# Fitting a minibinder to a YCII-related protein

A tyrosine, with its broad ring and polar tip, sits on a helix of the target, a YCII-related domain-containing protein from Arthrobacter. Facing it is a 65-residue minibinder with two helices joined by a loop. All structures and binding outcomes here are computer predictions, not measurements.

Target sequence: MQYVAFYSPSPTGFGKVAEVYSRHLAYVNEQGALGKIIGIGTFDAPETNGAMCIFTSRAAAEEFLAGDPFVQEGVVDASGIREWDPLTFTGATK

Starting binder: QSLREIMRKILKKMKKIFEIRMKINDRMVEEDKKNGGKVQKKVIDFALGLMKFNKKIHRLENALQ

The two are predicted to dock like this:
Amino acid sequence: MQYVAFYSPSPTGFGKVAEVYSRHLAYVNEQGALGKIIGIGTFDAPETNGAMCIFTSRAAAEEFLAGDPFVQEGVVDASGIREWDPLTFTGATK
Amino acid sequence: QSLREIMRKILKKMKKIFEIRMKINDRMVEEDKKNGGKVQKKVIDFALGLMKFNKKIHRLENALQ
Repeated sequence: MQYVAFYSPSPTGFGKVAEVYSRHLAYVNEQGALGKIIGIGTFDAPETNGAMCIFTSRAAAEEFLAGDPFVQEGVVDASGIREWDPLTFTGATK
Repeated sequence: QSLREIMRKILKKMKKIFEIRMKINDRMVEEDKKNGGKVQKKVIDFALGLMKFNKKIHRLENALQ
């Protein structure tokens, strides 16, 4: 079971993205070093389509969203946490 | 395992460069805020470059696992 949240750019706060970005990246690296993040990334055109974060547990997802400078500073709006139980295919090609 | 040792040294240097670039970004943001309150496009582009560099670091780190 994986735990997924989506970020949407805040209509009023996304203009602060550049000033918060270094703190967000430091936070992502800190949380990732604890083994809590499976994946994090932006979609194409992230100023419209936002980003997605995938975690190892609901507790990890909740902790991450509560402490993320992007959420705390209103740069992005976080979705609810969705449970995702994927099939993984070992022969997938790039 | 000589190649893996070389790549680990490169990774260590990339992490140091990343930290320096994070500090440069912070200075650029503070400079813009001091004299106008708005962050310029060049600072936004630099911050996006930080994200891309961080991804390269993590991809290399994962390959060495």

At the start, F18 on the binder's first helix rests on target L25, while M22 lies against target S22, L25 and A26. Binder D26 hydrogen-bonds to target S22, and binder V29 and K33 meet target E19, the lysine through a salt bridge. On the second helix, I44 touches target A18, A47 and M51 lean on the tyrosine, target Y21, and N54 and H58 hydrogen-bond to target N29.

Each step mutates the template, meaning the best binder so far.

## The facing helices

Is the D26Y/M51V/K55R variant predicted to bind more strongly or more weakly? More weakly, so the template stays. The mutations replace the first helix's hydrogen-bond partner for target S22 and, on the second helix, the methionine against target Y21 and a lysine grazing target T42. The variant cannot be placed reliably on the target, so its contacts offer no explanation.

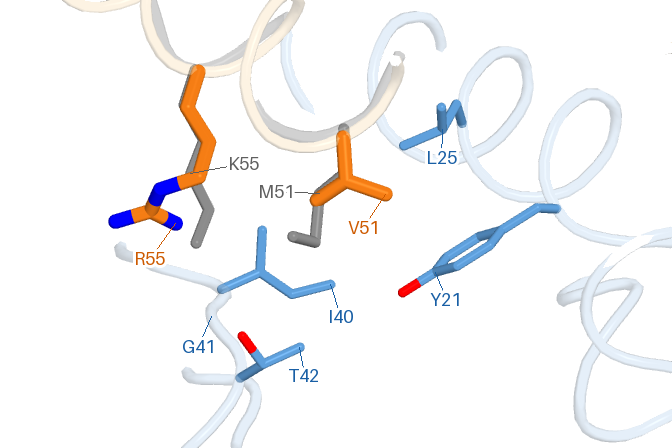
M51V and K55R near target Y21, L25, I40, G41 and T42, with old side chains gray, new ones orange and target residues blue. Each close-up shows one of several predicted models, with close polar atoms joined by dashes; some don't hold up in repeat predictions, and the text doesn't count them.

Would N25Y count as maturing the predicted affinity? Yes, by a wide margin, and it enters the template. On the first helix, the asparagine only brushes target A18 and S22. Tyrosine hydrogen-bonds to the backbone of target A18 and lies against Y21 and S22, probably anchoring an underused spot. Binder V39 also reaches target A18, and binder L50 takes over from M51 against target Y21.

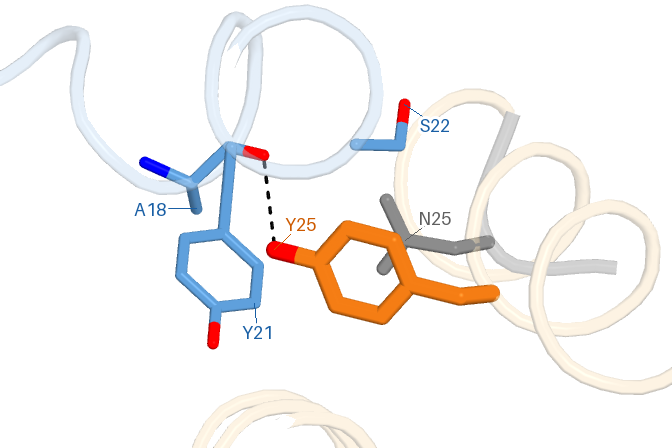
N25Y beside target A18, Y21 and S22.

Does A47V help or harm modelled binding? It harms it, and the alanine stays. Valine at this second-helix position touches target A18 as well as Y21, but the binder shifts. Although new contacts form, binder D26 loses its hydrogen bond to target S22, and binder K33 its salt bridge to target E19. The branched side chain may be too bulky for so close an approach.

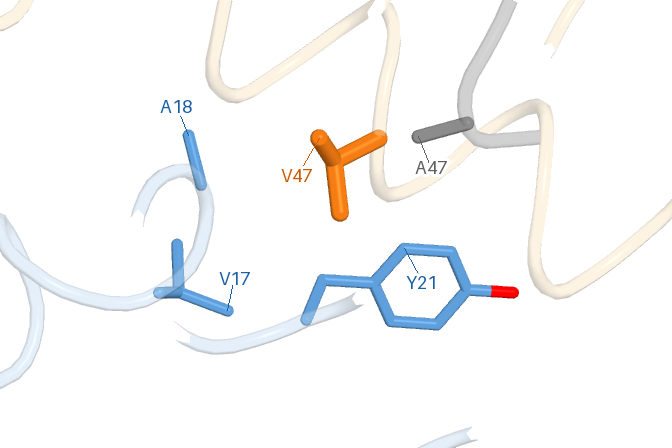
A47V with target V17, A18 and Y21.

## Between the target's helix and strand

Should Y25N/N54D/K55R be expected to leave binding intact, or change it? Change it for the better, and this variant becomes the template. On the second helix, R55 hydrogen-bonds to T42 in the target's strand, where the lysine has no steady contact, while D54 gives up the asparagine's bond to target N29. The binder shifts, and its restored N25 now bonds to the backbone of target A18, as the tyrosine does. Arginine's long reach and hydrogen-bond donors plausibly suit the strand, but its contribution is not isolated.

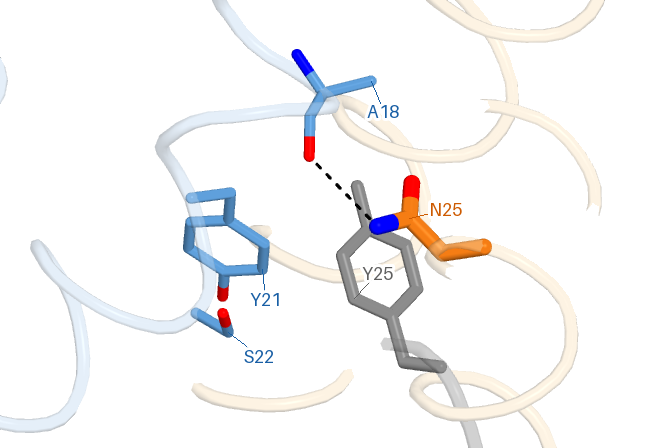
Y25N next to target A18, Y21 and S22.

True or false: F18P/D26E/R55Y changes predicted binding very little? False; it deteriorates sharply, and the template stands. The mutations remove the ring on target L25, an aspartate skimming target S22 and the arginine bonded to target T42. No dependable bound arrangement emerges. Proline may distort the first helix, since it lacks the backbone hydrogen that helices rely on, but the cause is unresolved.

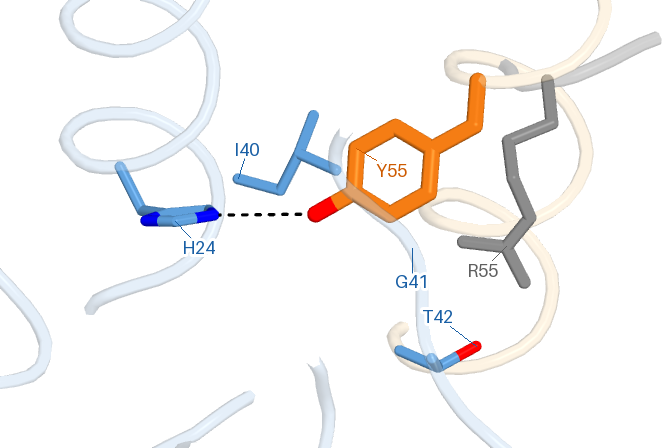
R55Y among target H24, I40, G41 and T42.

Which word fits the computed binding of A47L/R55H, stronger or weaker? Weaker by far, and neither mutation is kept. Leucine spreads from the alanine's spot on target A18 to V17 and Y21. Histidine rests against target G41 and T42 without the arginine's hydrogen bond, and binder L48 leaves target P46. Crowding, the missing bond or both could be responsible.

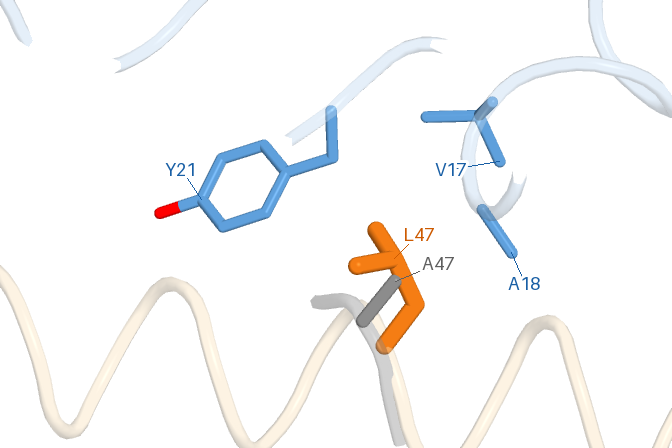
A47L alongside target V17, A18 and Y21.

Is N25E an affinity-maturing mutation in the model? No, it severely erodes predicted affinity and is dropped. Glutamate still touches target A18, but the hydrogen bond to that residue's backbone disappears, as does the packing of binder K33 against target E19. Asparagine's amide can donate a hydrogen to a backbone carbonyl, as tyrosine's hydroxyl can. A charged carboxylate cannot, which probably accounts for much of the loss.

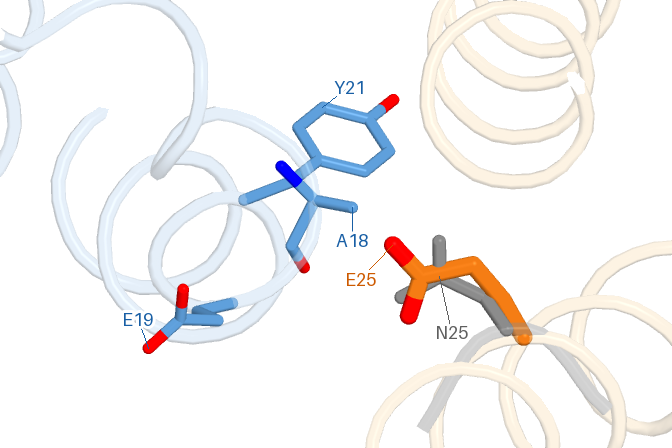
N25E near target A18, E19 and Y21.

## The binder's loop and first helix

Put plainly, is V39P/V43T predicted to help or harm binding? It helps, and both mutations join the template. In the binder's loop, proline settles against target G15, which valine only skims. On the second helix, threonine remains as marginal to target A18 as valine is. Binder I44 gains target F14, though K33 loses packing against target E19. Proline may steady the loop over the glycine's exposed backbone, but the credit belongs to the pair.

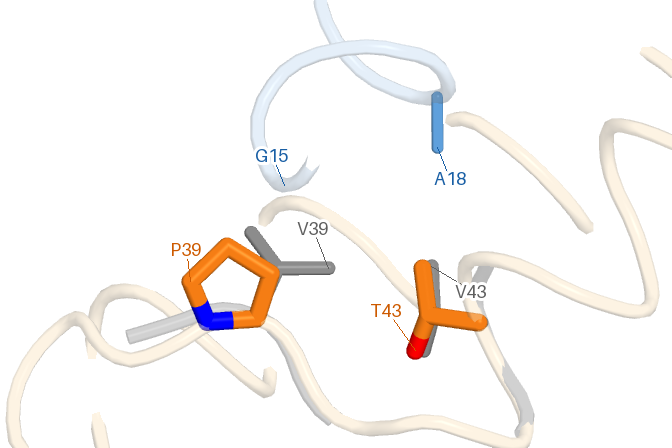
V39P and V43T with target G15 and A18.

Should we expect binding to stay the same with F18Y/R55Q? No, it changes greatly for the worse, so the template holds. On the first helix, tyrosine keeps the ring contact with target L25 and adds a hydrogen bond to target Y21. Glutamine, however, hardly reaches the strand, where arginine lies on target G41 and bonds to T42. That lost grip is the likelier cause, although the added hydroxyl could carry its own cost.

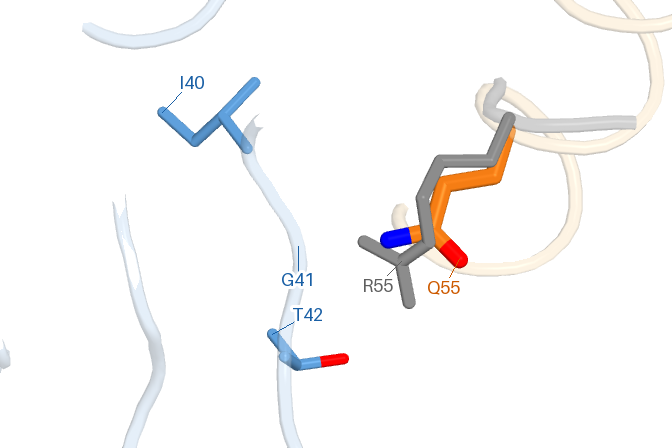
R55Q beside target I40, G41 and T42.

Is it true that M22Q/A47G makes little difference to modelled binding? No; it falls steeply, and both are discarded. On the first helix, glutamine trades methionine's packing against target Y21 and S22 for a hydrogen bond to Y21. On the second, glycine nearly loses the alanine's contact with target A18. Despite gains elsewhere, binder F18 also leaves target L25. Poorer nonpolar packing and glycine's tendency to loosen helices may both contribute.

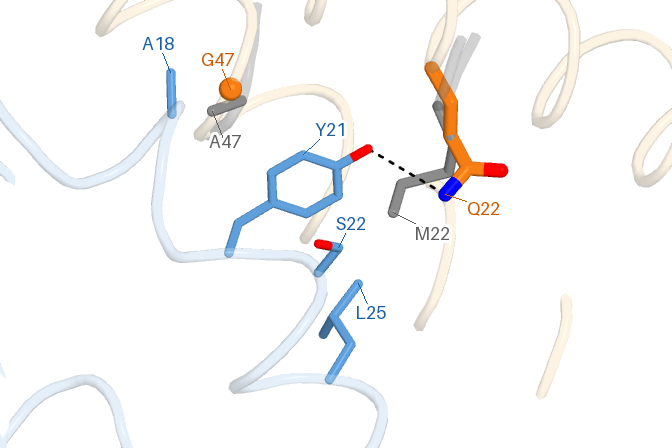
M22Q and A47G among target A18, Y21, S22 and L25.

Does F18L make predicted binding stronger or weaker? Weaker, so the template keeps its phenylalanine. The ring sits against target L25, whereas leucine scarcely reaches it. Binder M22 picks up that contact, but I44 loses target F14. As both side chains are hydrophobic, size and shape appear to matter here.

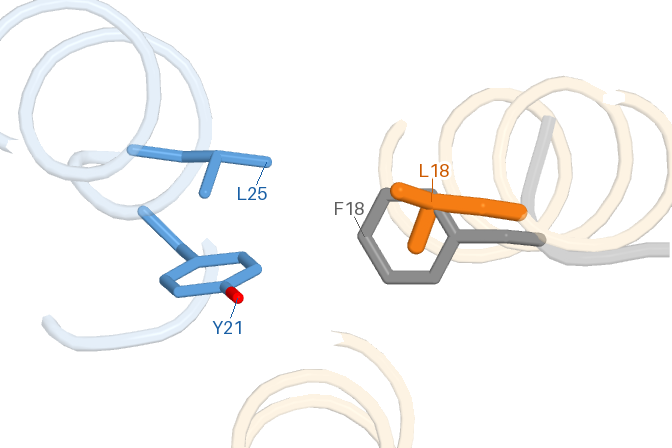
F18L with target Y21 and L25.

## The second helix and its surroundings

Could N25T/L48Q be called a gain in computed affinity? No, it is a large loss, and the template is unchanged. Threonine replaces the asparagine bonded to the backbone of target A18, while polar glutamine replaces a second-helix leucine lying against P46 and E47 in a target loop. Either could hurt, but without a trustworthy model of this complex the contacts cannot say which.

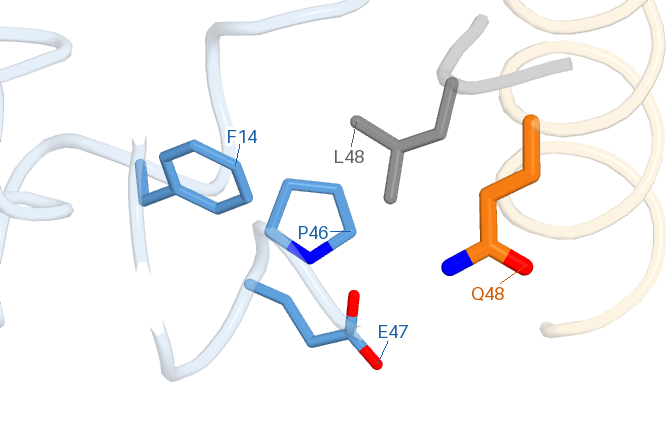
L48Q near target F14, P46 and E47.

Is K33E/I44L a help or a harm to predicted binding? A serious harm, and neither is retained. Near the end of the first helix, the salt bridge with target E19 gives way to neighboring negative charges. Leucine keeps the isoleucine's contacts with target F14 and V17, though binder L48 moves from target P46 to F14. Repulsion is the natural suspect, but neither mutation is tested alone.

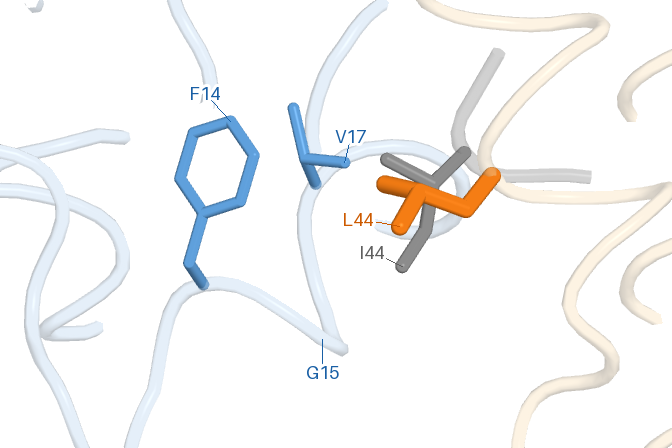
I44L next to target F14, G15 and V17.

Is L50A expected to preserve binding, or alter it? Alter it for the worse, so the leucine stays. From the second helix, leucine lies against target Y21, which alanine's methyl group hardly reaches. No other contact changes, suggesting that nonpolar cover for this tyrosine is useful in itself.

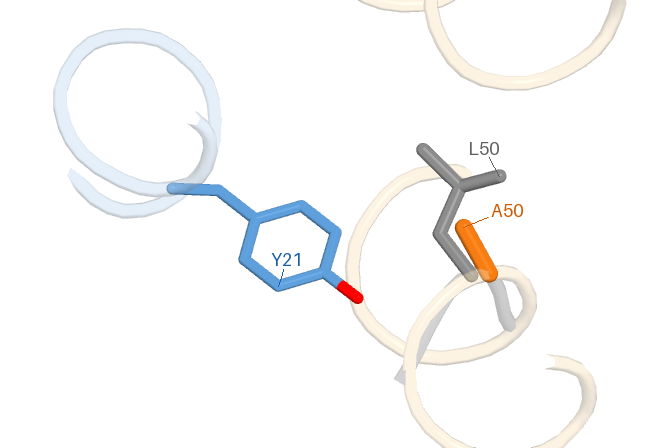
L50A beside target Y21.

True or false: T43K/A47W is predicted to bind much like the template? False; it does far worse and is set aside. Lysine, like threonine, only grazes the target. Tryptophan exchanges the alanine's contact with target A18 for F14, V17, Y21 and P46. Some neighbors find new partners, but binder P39, I44 and M51 lose target G15, V17 and Y21, respectively. The large ring seems to make its contacts at the expense of the existing fit.

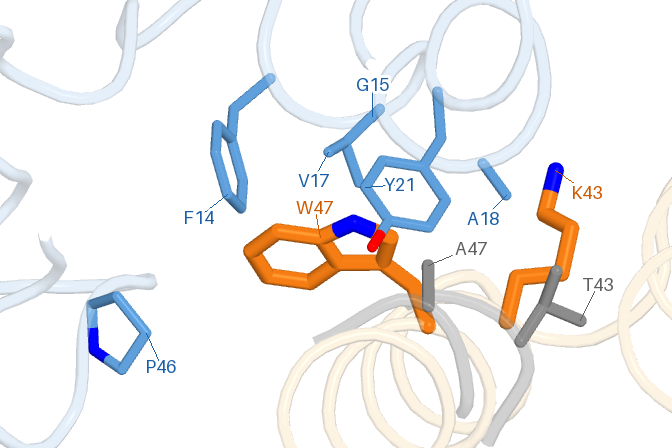
A47W and T43K among target F14, G15, V17, A18, Y21 and P46.

Stronger or weaker: how does modelled binding come out for P39H/A47M? Weaker, and the template remains. Histidine makes no lasting contact where proline meets target G15, although binder Q40 moves onto that glycine. Methionine extends beyond target A18 to V17 and Y21, while binder M51 loses target F70. Extra bulk at binder position 47 again accompanies a decline, though the loop mutation may share the blame.

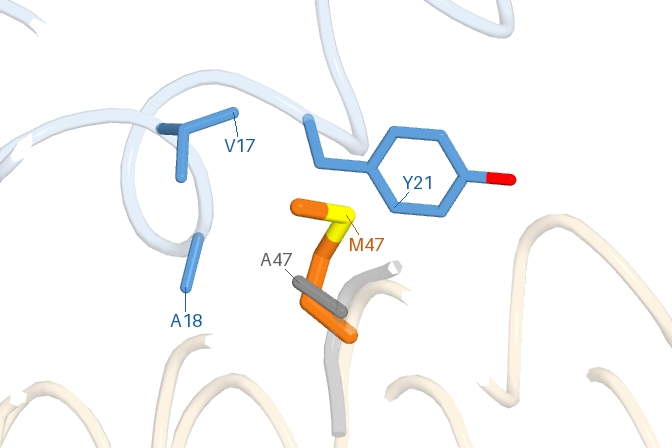
A47M with target V17, A18 and Y21.

Does N25D/M51D/R55K mature predicted affinity? No, it erodes it heavily and is not adopted. Binder D25 touches target A18 without the backbone hydrogen bond. Binder D51 stays against target Y21 and gains a backbone hydrogen bond with it, but loses target F70 and brings a charge into aromatic surroundings. Binder K55 only skims the strand, without arginine's bond to target T42, hinting that positive charge alone is insufficient. Any of these could contribute.

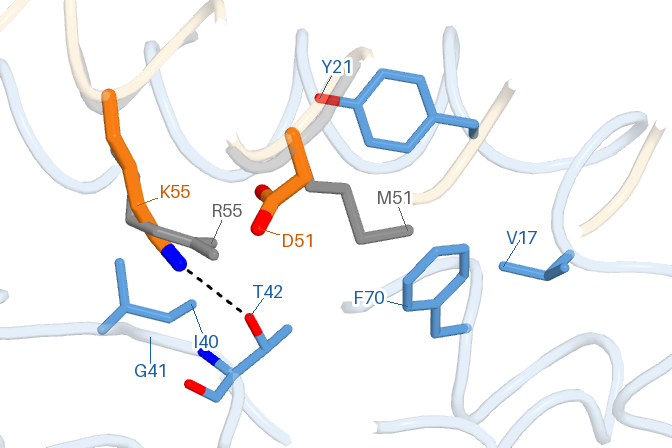
M51D and R55K near target V17, Y21, I40, G41, T42 and F70.

## The whole interface

The best design overall is the template left by the V39P/V43T step. It differs from the start by V39P/V43T/N54D/K55R and is predicted to bind far better, with a confidently modelled interface.

Final binder: QSLREIMRKILKKMKKIFEIRMKINDRMVEEDKKNGGKPQKKTIDFALGLMKFDRKIHRLENALQ

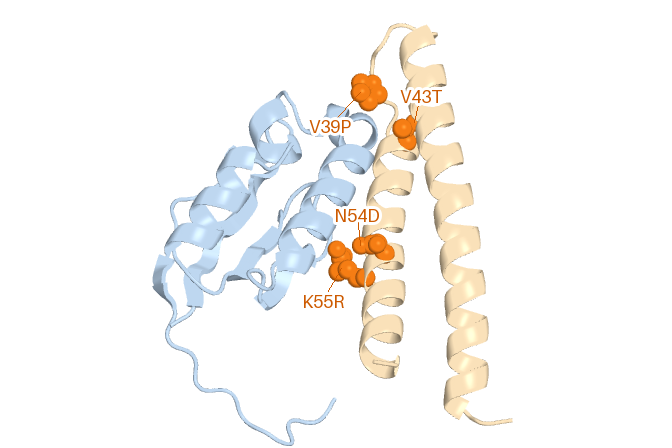
The final complex, with the target pale blue, the binder pale orange and side chains that differ from the start as orange spheres.

What does this target want from a binder? The predictions favor nonpolar cover around target Y21, supplied by binder M22, L50 and M51, with a phenylalanine at binder position 18 against target L25. Binder I44 extends this surface to target F14 and V17, and L48 to target P46 and E47. Alanine is preferred at binder position 47, close against target A18, and a loop proline over target G15 is favored together with binder T43.

Among polar contacts, the predictions favor a hydrogen-bond donor at binder position 25 for the backbone of target A18, an arginine at 55 for target G41 and T42, and a lysine at 33 opposite target E19. Support for the arginine and lysine comes only from combined mutations, and the bond from binder H58 to target N29 is untested.

They disfavor acidic side chains at binder positions 25, 33 and 51, smaller ones at 18 and 50, and either glycine or added bulk at 47, even when that bulk touches more of the target.